# Redesigning a minibinder for a DUF3617 domain-containing protein

The target is a DUF3617 domain-containing protein from Erythrobacteraceae.

Target sequence: MRAVAIGSFAAAATLWLSAPVVAQGNGLAMLGTLAKGEWTIKERGGVPDRKICVKSGAELIQLQHRGNGCNQFVVEDGAARVTVQYTCQGNGYGRTSIRRETGTLVQLESQGIHDGMPFQLVAEARRTGNC

Starting binder sequence: NLERITDNFLYLKSRGYDIGVDFEGNIVFLVLLDKDSNPVLEKRVIREEEISEEELEEIIDEFLKMAEEKIDELEAQQ

Predicted starting complex, target first:
């Protein structure tokens, strides 16, 4: 027991593995729970509705930065909410938070810089049809 | 100091650059955009607890110093 005591107490710090998980890989499992199909994006502020096809759910992350060439960093990856920061060559950056209300309804908040101008997007997205 | 931070922001913008500062409680994201809106410097600070206003100002101030150095490097390559 004495030969083990040294290792036991140094290793006992393992009790606090209560936060053992560093998110690895893609994550964002909540987005995969969203129904596939055509979604209507209702933006605050009198902006006309948008429609997009949702397949993986990741299509909702970069609504202001349509197109490719962005790198993403996952800030929050929960069952009810995800938050993703992203940067785009030649097109600025954004941060998007998506909160799941149901498999067919989410609340979106996004902000950043697009075309050299700050933007803020607050929207409700709902599945309204088939693609 | 907020006034000094603001003056530095305006100075870098006058040189044609943009700086984005985005924070939520325990997380700060900072990015320097060049004249073509490319991200050329990024910094994330993530804490276990909420970041105080004082720490946020320190983070921004340090990033502004890094940004000016980066800009000087980029312009020297021209």
């Amino acid at each position: 027991m004495r030969a083990v005591a040294i290792g036991s107490f140094a290793a006992a710090a393992t009790l606090w593995l209560s936060a053992p998980v560093v998110a690895q890989g893609n994550g964002l499992a909540m987005l995969g729970t969203l129904a596939k199909g055509e979604w209507t994006i209702k933006e605050r502020g009198g902006v006309p509705d948008r429609k997009i096809c949702v397949k993986s759910g990741a299509e909702l992350i970069q609504l202001q930065h349509r197109g490719n060439g962005c790198n993403q960093f996952v800030v929050e990856d929960g069952a009810a909410r995800v938050t993703v920061q992203y940067t785009c060559q030649g097109n600025g950056y954004g941060r998007t938070s998506i909160r799941r209300e149901t498999g067919t309804l989410v609340q979106l908040e996004s902000q950043g810089i697009h075309d050299g101008m700050p933007f803020q997007l607050v929207a409700e997205a709902r599945r309204t049809g088939n693609c | 100091n907020l006034e000094r931070i603001t003056d530095n922001f305006l100075y870098l913008k006058s040189r044609g650059y943009d700086i984005g500062v985005d924070f939520e409680g325990n997380i700060v994201f900072l990015v320097l955009l060049d004249k073509d809106s490319n991200p050329v410097l990024e910094k994330r600070v993530i804490r276990e607890e909420e970041i105080s206003e004082e720490e946020l100002e320190e983070i921004i101030d340090e990033f502004l110093k890094m940004a000016e150095e980066k800009i000087d490097e980029l312009e020297a390559q021209q």

Every structure and binding effect described here is a computed prediction, not a measurement.

## V21D

What does V21D do to predicted affinity? It lowers it.

The binder's V21, on strand 3, only grazes the target's Y93. The candidate cannot be placed reliably, so its contacts are unknown. Aspartate is charged and suits strands less well than valine does, which may unsettle the binder's sheet.

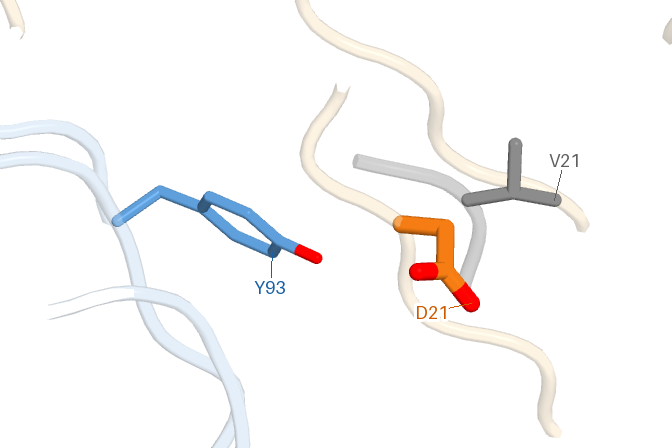
V21D laid onto the earlier pose, with the old side chain in gray, the new one in orange and the target's Y93 in blue. Only one of the repeated predictions is pictured each time, with dashes for its possible hydrogen bonds; some don't hold up in repeat predictions, and the text doesn't count them.

## E24Y/I27M/N38L/I46H

Should we expect E24Y/I27M/N38L/I46H to bind worse than the best design so far? Yes, it is predicted to bind worse.

In the starting binder, E24 forms a salt bridge with the target's R95, and N38 hydrogen-bonds to the target's backbone at G90. The binder's I27 and I46 rest against the target's V75 and F73, respectively. Tyrosine lacks glutamate's charge and leucine's side chain cannot hydrogen-bond, but the new arrangement is uncertain and no single replacement can be blamed.

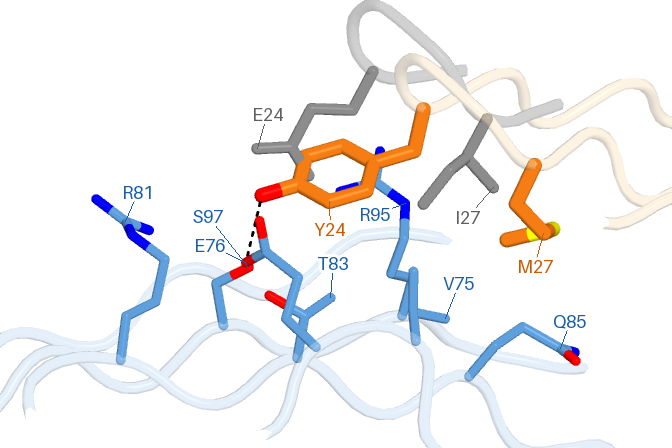
E24Y and I27M near target residues including V75, R81 and R95.

## D61E

Is D61E predicted to improve on the best design so far? No, the two are roughly equal.

D61 sits on the binder's helix and has no lasting contact with the target. Glutamate keeps the charge and adds a little length, so a neutral result is plausible, although this candidate's placement is uncertain.

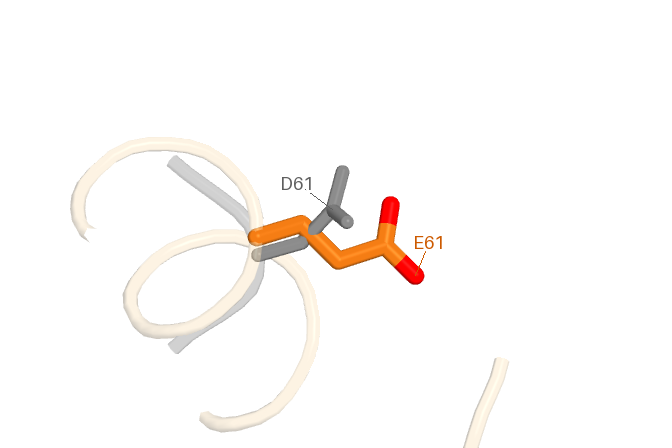
D61E, with no target residue close enough to be drawn.

## V21W/E24T/D36Q/N38T

Weaker or stronger: the binder with V21W/E24T/D36Q/N38T? Weaker, by prediction.

The binder's V21 and D36 only brush the target's Y93 and G90, respectively, and no dependable structure shows what their replacements do. Tryptophan may crowd strand 3, while the threonines remove the charge that pairs with the target's R95 and alter the side chain that bonds to its G90. Any of these could contribute.

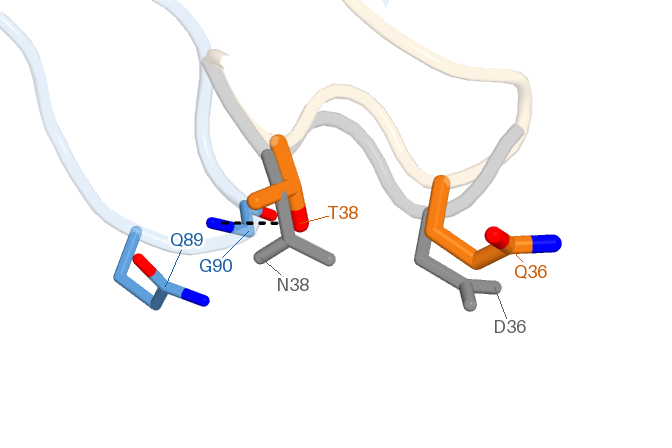
N38T and D36Q beside the target's Q89 and G90.

## I19L/V21L/F29R/E42G

How does I19L/V21L/F29R/E42G change computed affinity? It lowers it, so the starting design stays.

The binder's F29, on strand 4, lies against the target's Q85 and Y93, and its E42, on strand 5, hydrogen-bonds to the target's T87. Arginine puts a charge where a ring was, and glycine removes a side chain altogether. These look more disruptive than the leucines, at positions with little or no target contact, but the effects cannot be separated and the pose is unresolved.

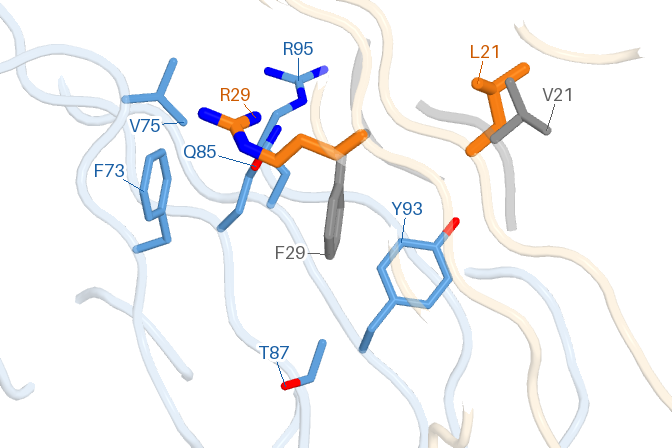
F29R and V21L laid onto the earlier pose, near target residues including Q85, Y93 and R95.

## F29L/V31I/D36K

Is F29L/V31I/D36K expected to bind worse than the best design so far? No, it is predicted to bind better, and all three replacements carry forward.

On binder strand 4, L29 keeps the contact with the target's Q85 and trades the target's Y93 for V75 and R95. The larger I31 beside it still meets the target's Y93 and also reaches its Q85. The binder's K36 skims the target's G90, much as aspartate did.

Elsewhere, the binder's D22 gains a hydrogen bond to the target's Y93, and its E24 a salt bridge to the target's R81, while its E42 loses the bond to the target's T87. Better packing may explain the gain, but the credit belongs to the set.

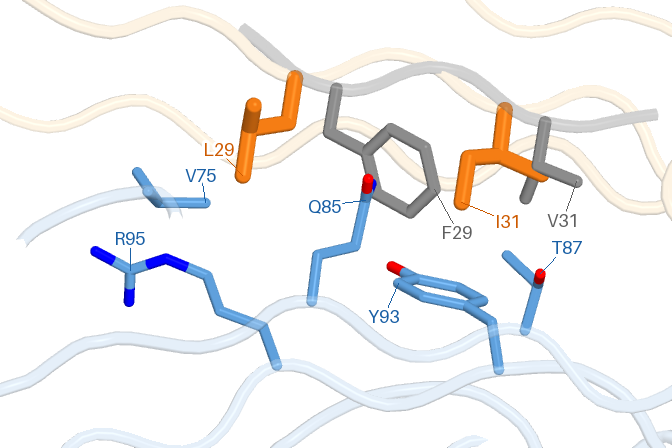
F29L and V31I with the target's V75, Q85, T87, Y93 and R95.

## D18H/P39V/I46E/D61E

Does the prediction make D18H/P39V/I46E/D61E an improvement? No, it is a large step backward.

The binder's D18 leans on the target's I113, its P39 on the target's T87 and Q89, and its I46 on the target's F73. The candidate has no trustworthy pose. Glutamate is probably a poorer partner than isoleucine for an aromatic ring, and losing proline may loosen a loop.

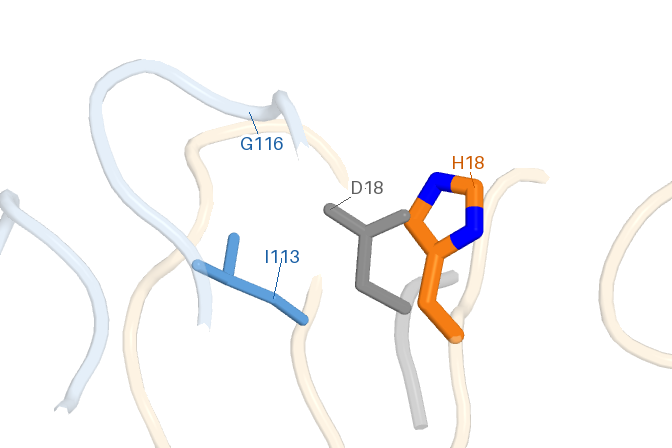
D18H laid onto the earlier pose, near the target's I113 and G116.

## L2F/L29F/I60T

Is the binder weaker or stronger with L2F/L29F/I60T? It is predicted to be weaker.

Of these binder residues, only L29 steadily touches the target, at V75, Q85 and R95, and the new contacts are unclear. Distant changes could still matter: threonine is more polar than isoleucine and might weaken the packing of the binder's helix.

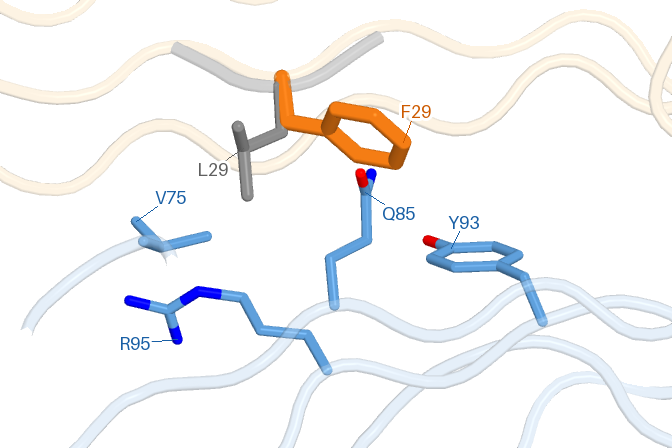
L29F laid onto the earlier pose, with the target's V75, Q85, Y93 and R95.

## P39V

What does P39V alone do to modelled affinity? It lowers it sharply.

The binder's P39 meets the target's T87 and Q89. It shares a loop with S37, whose backbone hydrogen-bonds to the target's G90, N91 and G92. With valine, no convincing pose emerges. Proline's ring restricts the backbone, so it may hold this loop in shape for pairing.

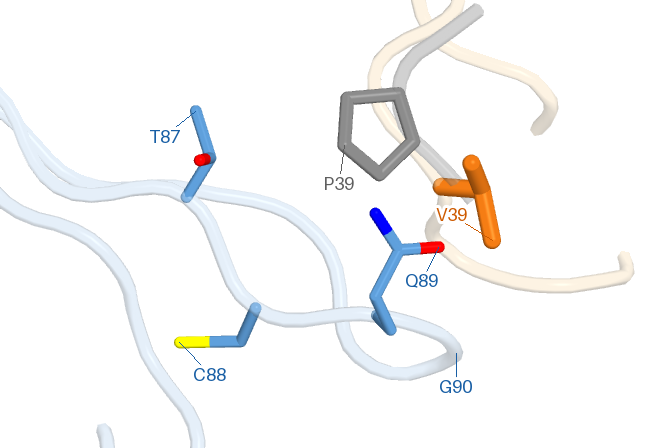
P39V laid onto the earlier pose, beside the target's T87, C88, Q89 and G90.

## K36N/P39V/D61E/M66L

Should K36N/P39V/D61E/M66L bind worse than the best design so far? Yes, far worse in the prediction.

The binder's K36 hardly reaches the target's G90, and its helix residues D61 and M66 make no steady contact. The candidate's position is unresolved, but P39V alone causes a large loss, and the other replacements do not rescue it.

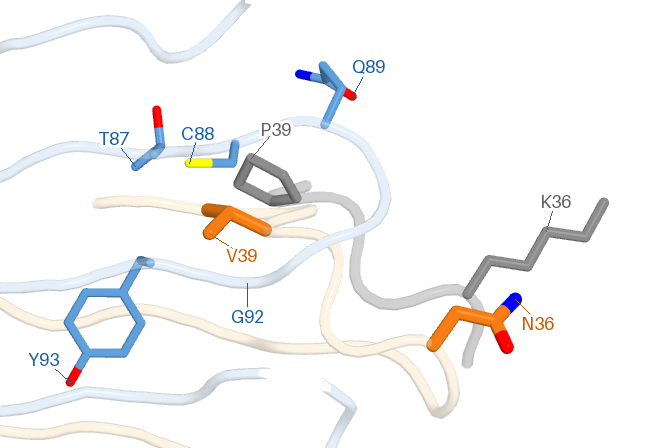
P39V and K36N laid onto the earlier pose, near target residues including T87, Q89 and G92.

## L2F/L29F/E42Q

Is L2F/L29F/E42Q a predicted improvement? No, it comes out about level and is not kept.

The pose shifts. The binder's F29 returns to the target's Y93, keeping the target's Q85 but leaving its V75 and R95. In the binder, F2 stays off the interface, Q42 only brushes the target's T87, and K13 gains a hydrogen bond to the target's G116 backbone. Comparison with L2F/L29F/I60T suggests that I60T hurts, E42Q helps, or both.

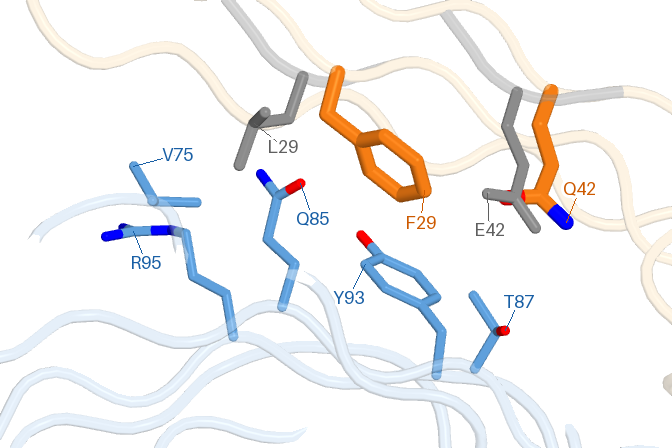
L29F and E42Q near target residues including Q85, T87 and Y93.

## D22Q/E24Y/L33W/E42S

Weaker or stronger with D22Q/E24Y/L33W/E42S? Much weaker, as computed.

The binder's D22 hydrogen-bonds to the target's Y93 and Q111, its E24 pairs with the target's R81 and R95, and its L33 fits against the target's G92 and I113. Removing both acids near the arginines may be costly, and tryptophan may be too bulky. Without a reliable structure, neither idea can be confirmed.

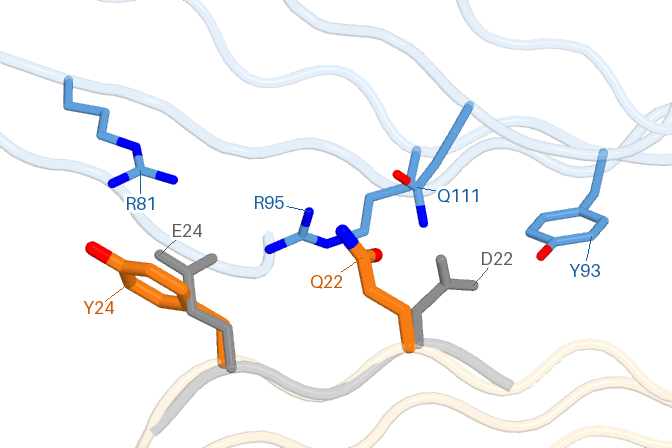
D22Q and E24Y laid onto the earlier pose, with the target's R81, Y93, R95 and Q111.

## E24L/L29F/E42Q/K65E

What happens to predicted affinity with E24L/L29F/E42Q/K65E? It rises, and this candidate becomes the best design so far.

Binder position 24 gives up its salt bridges, and leucine instead nestles against the target's V75 and R95. Arginine's long carbon stem can accommodate a nonpolar neighbour. The binder's F29 again meets the target's Q85 and Y93, while its Q42 remains marginal and its E65, on the helix, makes no steady contact.

The binder also gains the K13 bond to the target's G116, but its D22 loses the bond to the target's Y93, and its I27 and P39 leave the target's V75 and T87, respectively. Since L29F/E42Q also appeared in a neutral candidate, E24L is a tempting explanation, though K65E or the absence of L2F could matter too.

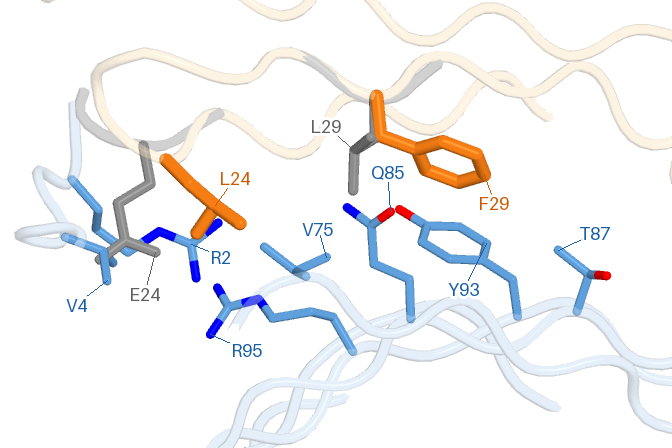
L29F and E24L, with the old binder laid onto the new pose, near target residues including V75, Q85, Y93 and R95.

## P39V in the E24L/L29F/E42Q/K65E background

Should P39V make this version of the binder bind worse? Yes, the prediction is worse.

This time the contacts can be read. The binder's V39 still touches the target's Q89 and even adds a backbone hydrogen bond to it, while the binder's K13 loses its bond to the target's G116. The setback despite a new bond fits the idea that proline matters for loop shape.

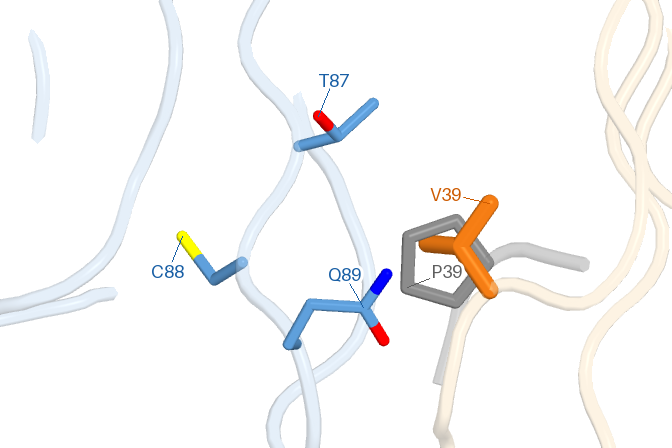
P39V beside the target's T87, C88 and Q89.

## S37Y

Is S37Y predicted to beat the best design so far? No, it is a step backward.

In the binder's loop, S37 pairs backbone to backbone with the target's G90, N91 and G92. Tyrosine lies against the target's N91, D115 and G116, but keeps that pairing only at G92. The binder's K13 also loses its bond to the target. The bulky ring probably pushes the loop out of alignment.

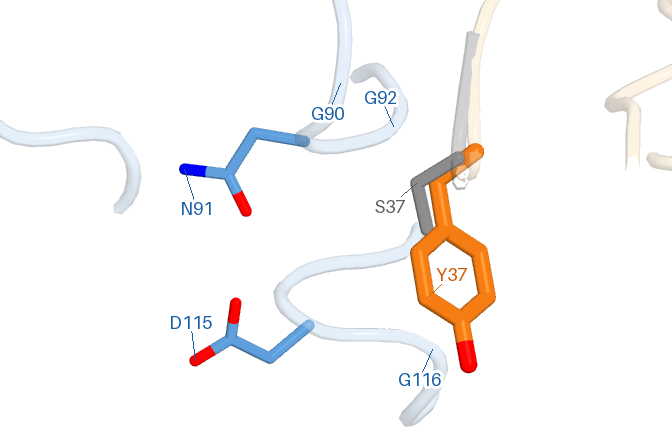
S37Y with the target's G90, N91, G92, D115 and G116.

## N26D/K36N/E53D

Does N26D/K36N/E53D leave the binder weaker or stronger? Far weaker, by prediction.

The binder's N26, in a loop, and E53, on the helix, have no persistent target contact, and its K36 only skims the target's G90. The candidate cannot be positioned with confidence, and the contacts do not explain the loss.

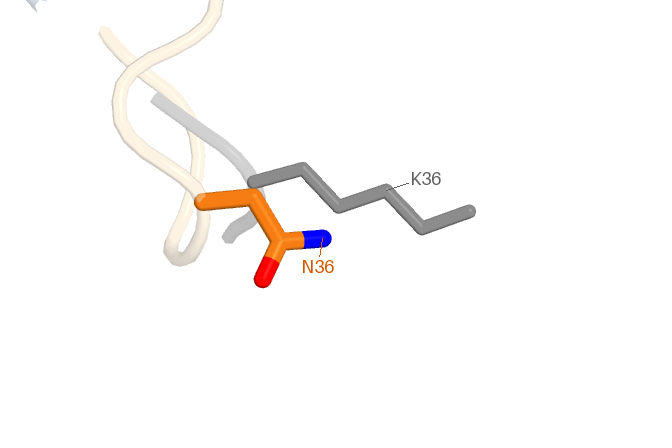
K36N, with no target residue near enough to be drawn.

## K13D

What does K13D do to expected affinity? It raises it greatly, and the replacement is kept.

On binder strand 2, K13 hydrogen-bonds to the target's G116 backbone, whereas aspartate makes no steady contact. The pose shifts, however, and binder strand 1 joins in: its I5 settles against the target's P118, and its T6 touches and hydrogen-bonds to the target's Q111. The benefit therefore seems indirect, with a shorter or oppositely charged side chain allowing a better fit.

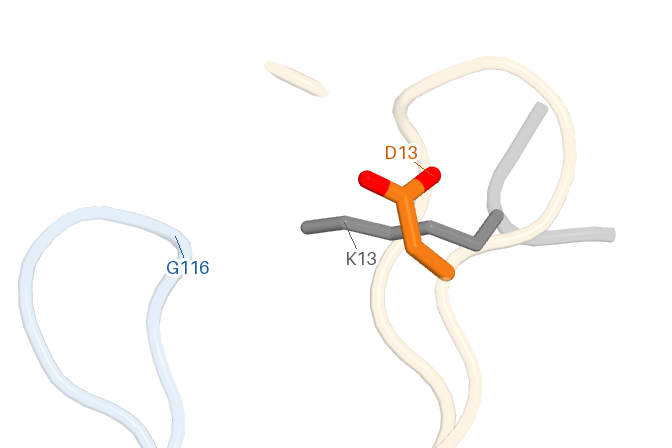
K13D near the target's G116.

## K13D/E24L/V31I/D36K/E42Q/K65E

The best design overall carries these six replacements, with binder position 29 back at its original phenylalanine. It is predicted to bind far better than the starting design, and its interface is modelled with confidence.

Final binder sequence: NLERITDNFLYLDSRGYDIGVDFLGNIVFLILLDKKSNPVLQKRVIREEEISEEELEEIIDEFLEMAEEKIDELEAQQ

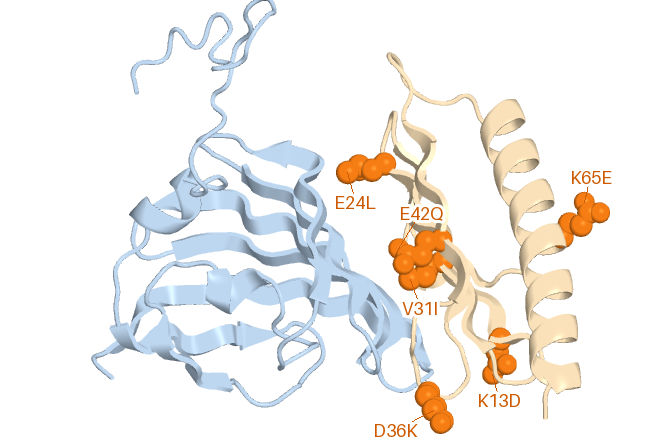
The whole final complex, with the target in pale blue, the binder in pale orange and side chains that differ from the start as orange spheres.

## What this target wants from a binder

The predictions favor a binder sheet that lays nonpolar side chains across the target's strands. The binder's F29 and I31 cover the target's Y93, its L33 meets the target's G92 and I113, and its L24 rests on the target's R95. Leucine at binder position 29 also appears in an improved candidate, and position 24 need not be acidic.

Polar contacts surround this patch. The binder's D22 hydrogen-bonds to the target's Y93 and Q111 and forms a salt bridge with its R95, while the binder's R44 engages the target's F73 and Q85. The binder's I5, T6, F9 and Y11 extend the interface over the target's Q111, I113 and P118. None of these was replaced alone, so their importance is inferred from the structure.

The clearest preference is in the binder loop that pairs with the target's G90 to G92: small serine at 37 and rigid proline at 39, flanking the hydrogen-bonding N38. At binder position 13, the predictions favor aspartate over lysine, even at the cost of a hydrogen bond. They disfavor aspartate at binder position 21, a bulky tyrosine at 37 and valine at 39, even though the last two make new contacts.